Antibody Fv changes against a Xanthomonas SinR family protein

Target, a SinR family protein from Xanthomonas: MPTYMVSFECKSSDKDYTGFFSKIKEIGHPWSNDVGSTWLIGHLGNASTIRDILKRHLDKEDRLLVAKLARKDAAWSGFSTMSSEWLMRHLS

Starting binder, numbered sequentially along each chain: VH: QVQLVQSGAEVKKPGASVKVSCKAFGYTFTKYVIHWVRQAPGQGLEWVGWIRPRDGKTKYAQKFQGRVTMTRDTSISTAYMELSRLRSDDTAVYYCARMKRKNLAYWFDVWGQGTMVTVSS VL: DIQMTQSPSSVSASVGDRVTIACRASQDVGFQLNWYQQRPGKAPQLLIYAFNRLQSGVPSRFSGSGSGTDFTLTINSLQPEDFATYYCQQSDFPPSTFGGGTKLEIK

Co-folded model of the target and the binder:
């Protein structure tokens, strides 16, 4: 199953983002929040499909990036042990 | 300066109702959700519910369903919490707090000074 | 509802000490955990949001760590103004829940 990096910025303090967060949890496997607003998810679709599913729950001022991650060419530093183990399993 | 100012202390008998106000200063009232949190004497913090001032949408903790009503008046930047059918274990300080958020995380960055509600026979 | 368990319920310490306070969630809350300080007779004040980020104006001797179900507040080199009750809060929207509190007392 391909791994995607999803980076987002939900800017409104009063918008109901429940749908966005429910959808991202439904379609992926949440990973470390050590980098803040970044999630790594597994999904059988492509980046544009993931973007379109999630984008429905956002406003125009919100930001969303979805990028496919290559296996065996990822490196990281400063993460917790648990987060580093997850990264090794999914990206190595 | 961002501030939330609450109404004064209330003494009530069991079975009565109380309505606490929370007036916002120094920010756009309609852009932030207001939460209500209470603290019984010597006890911890307990979430009561929230109101979204923009449209008046609310969510209440299950424990308070049917007894709590949260409203707001956007013309005076004021939120209200009304608790009915009061019992002695409703005696607490009631706080309003502004919700701030970044992505998944949210927190209460500004709190009102609290309103003591005493329910005694 | 997600239950938050703080430990210890109270701790006695001296000025200059390092203190740690633990908070455990009954379910994975990711990084959605906040810390509040409450001095006697005052409203709570935000110390740390999103598990490890200091609120503006909070001294750097406060720090937060953890993830998932286990979180820690650390106070390095205690000062007299730090003797207060500390609450963790998971910020799942809604319902938000708080830990039972940890009272930090002067030894």
């Amino acid at each position: 199953m391909p791994t995607y990096m999803v980076s987002f910025e939900c800017k409104s303090s009063d918008k109901d983002y429940t749908g966005f967060f429910s959808k991202i949890k439904e379609i992926g496997h949440p990973w470390s929040n050590d980098v803040g607003s970044t999630w790594l998810i597994g999904h059988l679709g492509n980046a544009s499909t993931i973007r379109d599913i999630l984008k429905r729950h956002l406003d125009k001022e919100d930001r969303l990036l979805v990028a496919k991650l290559a296996r065996k060419d990822a490196a990281w530093s400063g993460f917790s042990t648990m987060s580093s183990e997850w990264l090794m399993r999914h990206l190595s | 300066q961002v501030q939330l100012v609450q109404s004064g202390a209330e003494v009530k008998k069991p079975g009565a109702s109380v309505k606490v106000s929370c007036k916002a200063f120094g920010y756009t009232f309609t852009k932030y959700v207001i939460h209500w949190v209470r603290q019984a004497p010597g006890q911890g913090l307990e979430w009561v519910g929230w109101i979204r001032p923009r449209d008046g949408k609310t969510k209440y903790a299950q424990k308070f369903q049917g007894r709590v009503t949260m409203t707001r008046d956007t013309s005076i930047s004021t939120a209200y919490m009304e608790l009915s059918r009061l019992r002695s274990d409703d005696t607490a300080v009631y706080y309003c707090a502004r919700m701030k958020r970044k992505n998944l995380a949210y927190w209460f960055d500004v709190w009102g000074q609290g309103t003591m509600v005493t329910v005694s026979s | 509802d997600i239950q938050m368990t703080q430990s210890p319920s109270s701790v006695s310490a001296s000025v200059g000490d390092r203190v740690t306070i633990a908070c455990r969630a009954s379910q994975d809350v990711g990084f959605q955990l906040n810390w509040y300080q409450q001095r006697p007779g005052k409203a709570p004040q935000l110390l740390i949001y999103a598990f490890n980020r200091l609120q503006s104006g909070v001294p750097s001797r406060f720090s937060g760590s953890g993830s998932g179900t286990d979180f820690t507040l650390t106070i390095n080199s205690l000062q007299p103004e730090d003797f207060a009750t500390y609450y963790c809060q998971q910020s799942d929207f809604p319902p938000s829940t708080f830990g039972g509190g940890t009272k930090l007392e002067i030894k």

All structures and binding outcomes here were computed, not measured.

1. The first candidate combined VH K to E at position 100, VH L to G at position 104 and VL F to L at position 31. In CDR-H3, K100 had no stable contact and L104 lay against target F8, F21 and W39; in CDR-L1, F31 touched target N33. When these changes were introduced, predicted binding weakened, and the starting design remained the parent. No reliable pose emerged, so lost hydrophobic contact was only one possible cause.

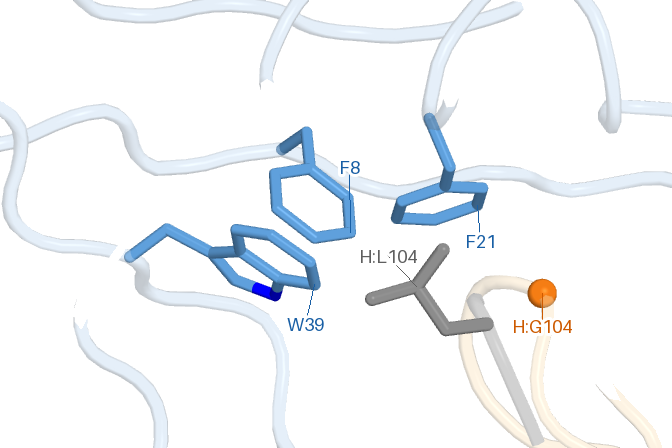
VH L to G at position 104, with the old residue in gray, the new in orange, and target F8, F21 and W39 in blue. Here and below, any dashes link polar atoms that lie close in one sampled model; some don't hold up in repeat predictions, and the text doesn't count them.

2. Next came VH K to N at position 31 and VH R to K at position 101. K31 in CDR-H1 grazed target S13 and D14, while R101 in CDR-H3 hydrogen-bonded to the target K15 backbone and leaned on Y17. The pair tended to worsen predicted binding and was dropped. The modelled pose was too uncertain to show what either new residue did.

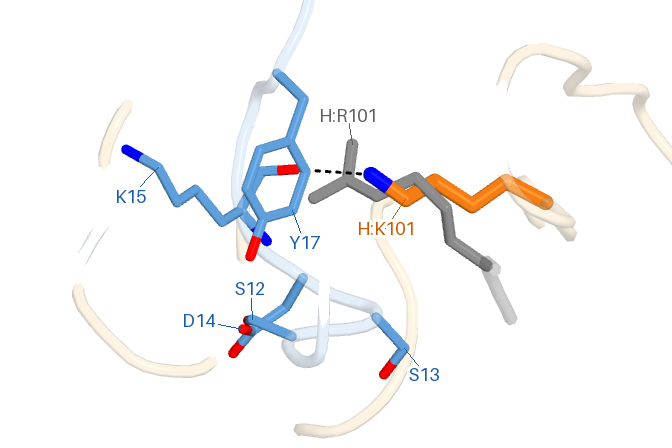
VH R to K at position 101, with target S12 through K15 and Y17.

3. VH Y to T at position 32 replaced a CDR-H1 ring that rested on target S13. Predicted affinity was reduced, and the parent stayed. No dependable pose was found, but the short, branched threonine may have filled the tyrosine's space poorly.

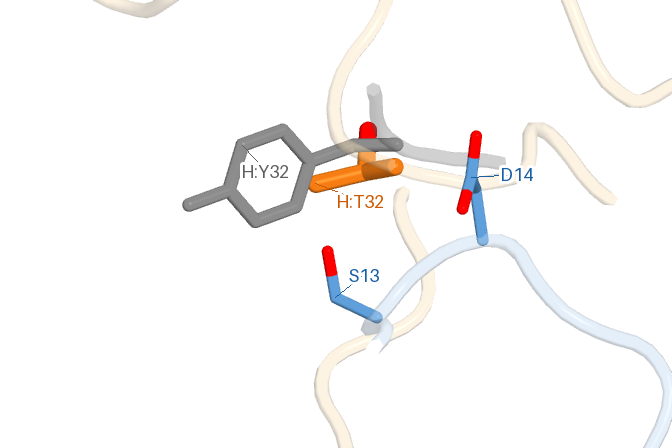
VH Y to T at position 32, beside target S13 and D14.

4. VH K to N at position 31 was then tried alone, replacing the lysine that brushed target S13 and D14. It disfavored modelled binding and was dropped. The pose was unreliable, though losing a positive charge near acidic D14 was a plausible cause. This change could have accounted for candidate 2, leaving the effect of lysine at VH 101 unknown.

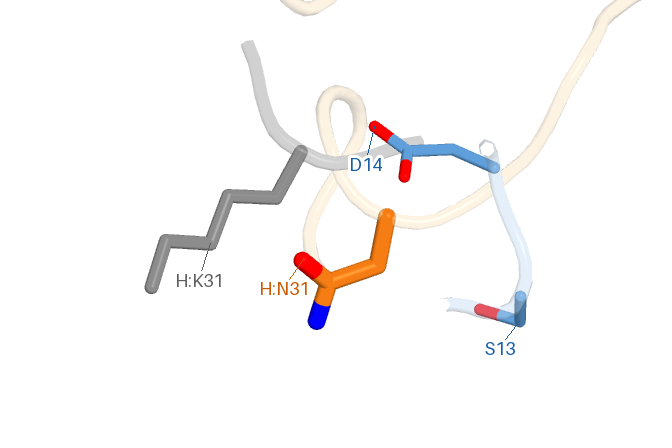
VH K to N at position 31, beside target S13 and D14.

5. VH L to V at position 104 shortened the side chain lying against target F8, F21 and W39. Carrying it, the binder was about unchanged in predicted binding, and the parent was retained. Valine kept only F21, while VH K31 gained a backbone hydrogen bond with target S13. Leucine's full reach appeared dispensable.

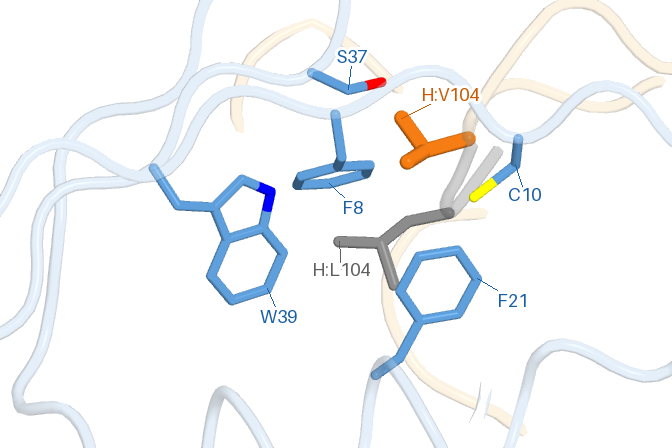
VH L to V at position 104, with target F8, F21 and W39.

6. VL F to W at position 93 enlarged a CDR-L3 ring that only skimmed target T18. When it was introduced, predicted binding improved, and this candidate became the parent. The pose shifted, placing W93 against target K25. VH L104 traded target W39 for Y17 and F20, and VH K31 gained a backbone hydrogen bond with target S13. A broad indole suits lysine's long side chain, although the repositioning may have mattered as much.

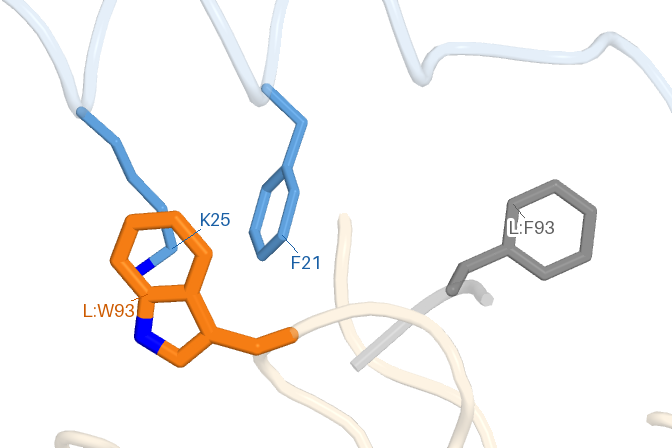
VL F to W at position 93, near target F21 and K25, with the old binder overlaid on the new pose.

7. VL G to W at position 30 added a large side chain at a CDR-L1 site with no lasting target contact. It tended to improve predicted binding and was carried forward. W30 met target F21, K25, P30 and W39, probably covering nonpolar surface beyond glycine's reach. VL F31 and Q32 replaced VL D92 against target F21, while VH R101 lost its bond to target K15 and VH L104 left target Y17.

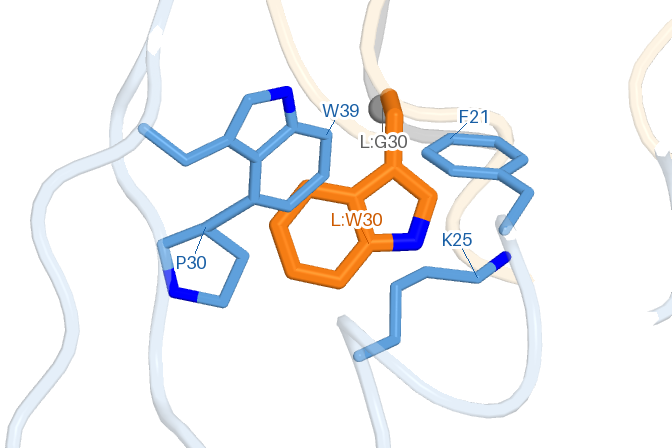
VL G to W at position 30, near target F21, K25, P30 and W39, with the old binder overlaid on the new pose.

8. VH K to Y at position 102 altered a CDR-H3 residue touching target V35. Predicted affinity was essentially unchanged, so the parent stayed. Tyrosine also touched V35, suggesting that either a ring or lysine's hydrocarbon stem could serve. Contacts from VH K31 to target S13 and from VL W30 to target W39 loosened.

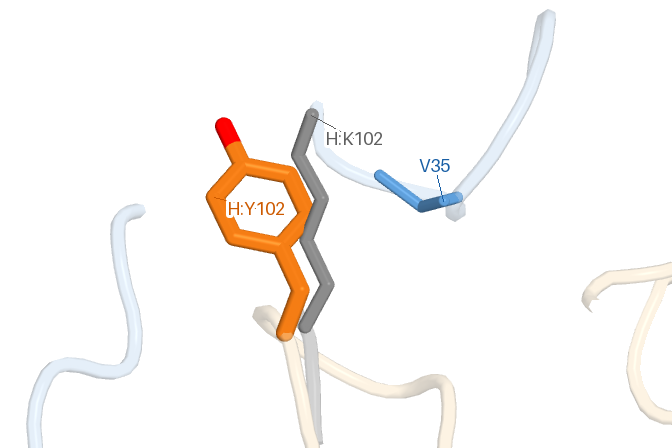
VH K to Y at position 102, beside target V35.

9. This candidate paired VH R to P at position 52 with VH N to K at position 103. R52 in CDR-H2 lay against target D14 and hydrogen-bonded to its backbone; N103 in CDR-H3 touched target F8 and S37 and bonded to the C10 backbone. Together the changes strongly disfavored predicted binding and were discarded. No credible pose remained. Either could have been responsible, since proline cannot donate a hydrogen bond and lysine replaced a compact amide with a long, charged chain.

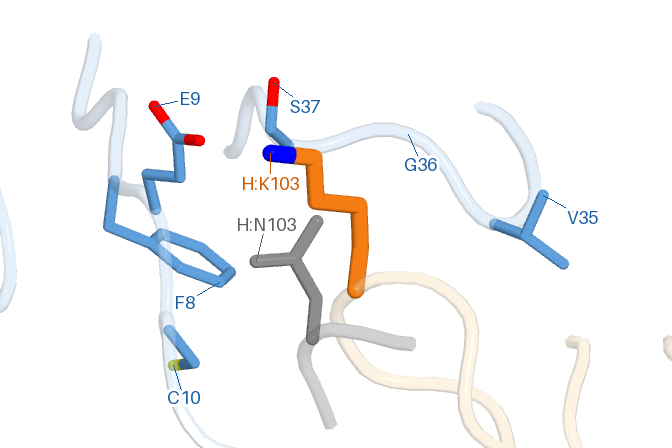
VH N to K at position 103, with target F8 through C10 and V35 through S37.

10. VH K to Y at position 102 returned, alongside VH Y to I at position 106 in CDR-H3 and VL P to S at position 95 in CDR-L3. Of the old residues, only K102 consistently touched the target, at V35. Carrying all three, the binder improved in predicted binding and became the parent. Y102 merely grazed target S37, and I106 and S95 made no stable contact. However, VH R101 regained its backbone bond to target K15, and VH N103 bonded to the target F8 backbone and touched E9, while VH K31 left target S13. As the tyrosine alone had been neutral, the other changes probably contributed, perhaps by adjusting loop shape.

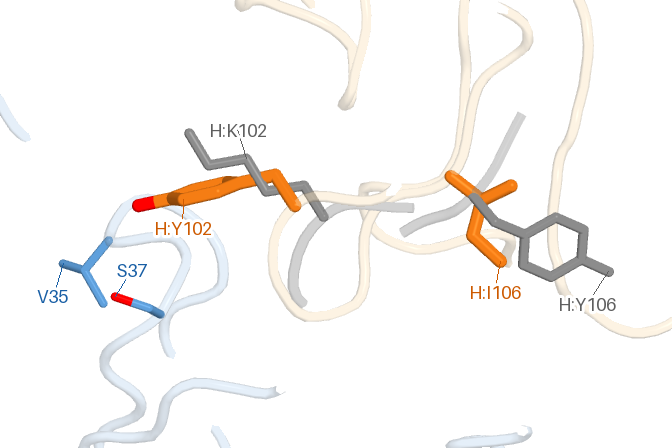
VH K to Y at position 102 and Y to I at position 106, with target V35 and S37.

11. VH L to A at position 104 came with VL P to S at position 94. L104 lay against target F8, F20 and F21, and P94 in CDR-L3 brushed target T18. When both were introduced, predicted binding improved, giving a new parent. A104 kept only F21, and S94 had no persistent contact. Hydrogen bonds formed from VH Y102 to target S37 and, through backbone, between VH K31 and target S13. VH R101 left target S13 and K15 and bonded to the C10 backbone, while VH V33 left target D14. A smaller side chain may have let CDR-H3 settle differently, but neither change was tested alone.

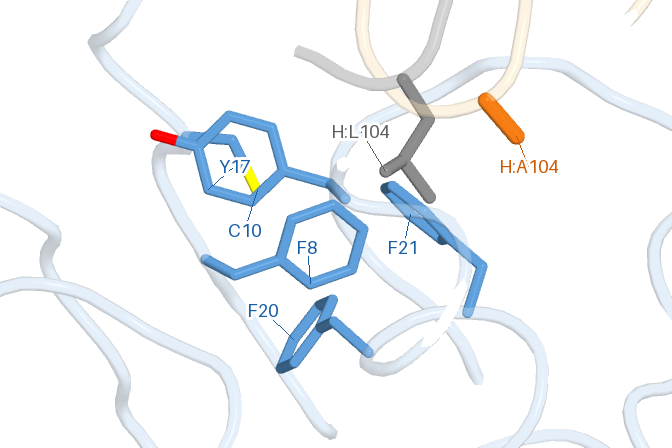
VH L to A at position 104, with target F8, C10, Y17, F20 and F21.

12. VH N to R at position 103 replaced an amide that by now touched target F8 and F21 and hydrogen-bonded to S37 and the V35 and G36 backbones. It worsened predicted binding sharply and was rejected. Arginine still reached F8 and bonded to the G36 and S37 backbones, but lost F21 and V35. Bonds from VH Y102 to target S37 and VL W30 to target S32 also disappeared, suggesting that its length disturbed the surrounding fit.

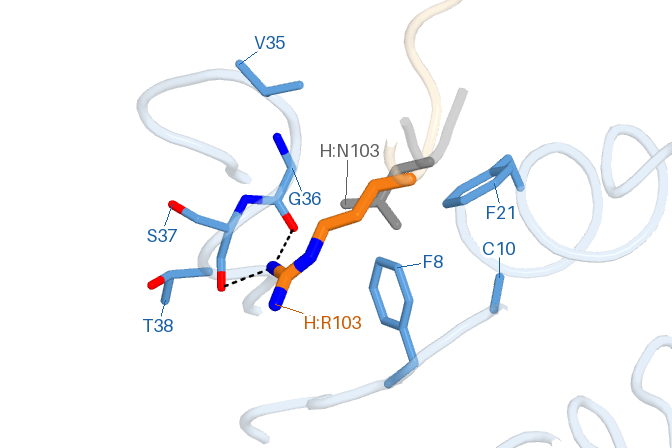
VH N to R at position 103, with target F8, F21 and V35 through T38.

13. This candidate joined VH Y to L at position 32 with VL R to L at position 53. Y32 rested on target S13, while R53 in CDR-L2 formed a salt bridge with target D34 and touched V35. Predicted affinity was about the same, and the parent stayed. The leucines only grazed S13 and V35, respectively, and VL W30 lost its bond to target S32. The salt bridge therefore seemed dispensable. Leucine may have replaced tyrosine's bulk better than threonine had, though the parents differed.

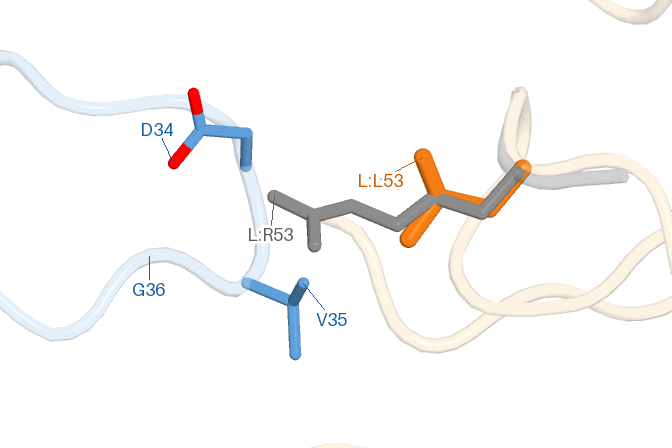
VL R to L at position 53, beside target D34, V35 and G36.

14. VL W to H at position 93 shrank a ring that now lay along target D14, K15 and D16. The change disfavored predicted binding and was not kept. Histidine retained only D16, and VH Y102 and N103 lost their bonds to target S37, although VH K31 and V33 gained contact with target S13 and D14. Together with candidate 6, this suggested that the site favored a large aromatic surface.

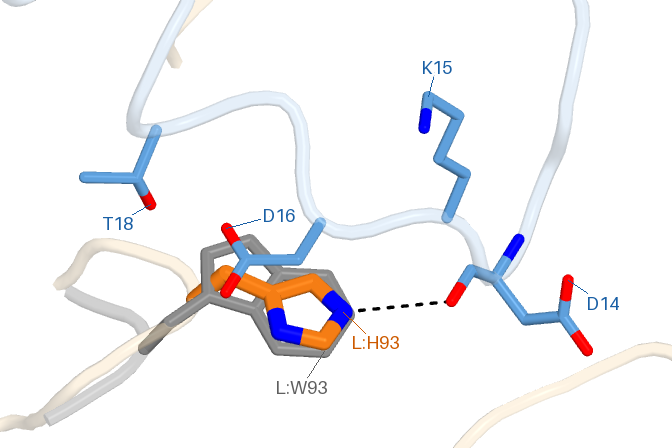
VL W to H at position 93, beside target D14, K15, D16 and T18.

15. VL F to L at position 31 was paired with VL F to V at position 51. F31 lay against target D34, V35 and W39, while F51 in CDR-L2 skimmed target N33. Carrying both, the binder was impaired in predicted binding, and the parent stood. Neither replacement held a target contact, and VH Y102 and N103 lost their hold on target V35. Losing the more engaged F31 ring was the likelier cause, but it was not isolated.

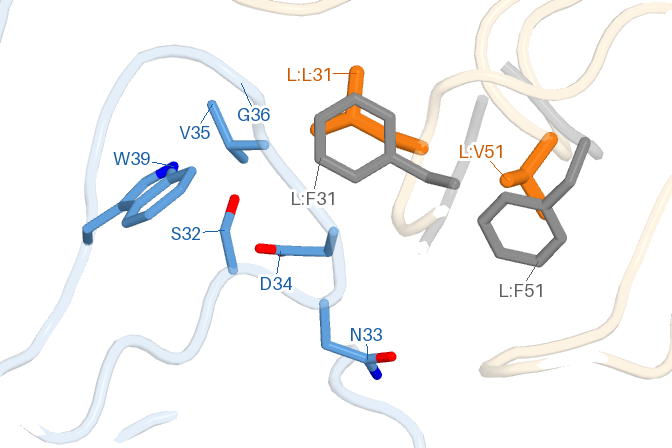
VL F to L at position 31 and F to V at position 51, with target S32 through G36 and W39.

16. This candidate combined VH N to W at position 103, VL W to D at position 30 and VL F to L at position 31. N103 hydrogen-bonded along target V35 through S37, W30 touched target K25 and W39 and bonded to the S32 backbone, and F31 covered target D34, V35 and W39. When the changes were introduced, predicted binding weakened greatly, and they were dropped. W103 touched target F21, G36 and W39 without hydrogen bonds, D30 formed a salt bridge with target K25, and L31 disengaged. The new charge pair apparently could not offset the combined losses.

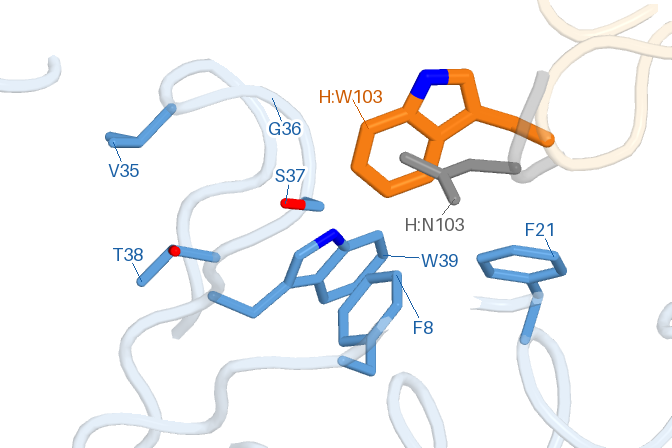
VH N to W at position 103, with target F8, F21 and V35 through W39.

The best design was candidate 11, which carried VH Y102, A104 and I106 and VL W30, W93, S94 and S95. It was predicted to bind far better than the start, with moderate confidence in its modelled interface.

Final binder: VH: QVQLVQSGAEVKKPGASVKVSCKAFGYTFTKYVIHWVRQAPGQGLEWVGWIRPRDGKTKYAQKFQGRVTMTRDTSISTAYMELSRLRSDDTAVYYCARMKRYNAAIWFDVWGQGTMVTVSS VL: DIQMTQSPSSVSASVGDRVTIACRASQDVWFQLNWYQQRPGKAPQLLIYAFNRLQSGVPSRFSGSGSGTDFTLTINSLQPEDFATYYCQQSDWSSSTFGGGTKLEIK

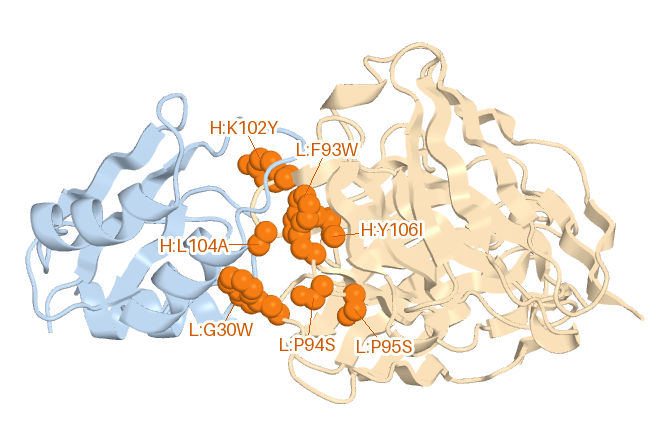
The final complex, with the target in pale blue, the binder in pale orange and side chains that differ from the start as orange spheres.

Overall, the predictions favored large aromatics on VL: W30 against target K25 and W39, W93 along target D14 through D16, and probably F31 over target V35 and W39. On VH they favored a compact amide at 103, hydrogen-bonded along target V35 through S37. Beside it, VH R101 and Y102 added hydrogen bonds, and alanine sufficed at VH 104 against target F21. Basic VH R52 and R54 held target D14, though neither was tested alone.

The predictions argued against long or bulky residues at VH 103, most clearly arginine, and against smaller rings at VL 93, asparagine at VH 31 and threonine at VH 32. Salt bridges from VL appeared to matter less than aromatic coverage and a closely fitted CDR-H3.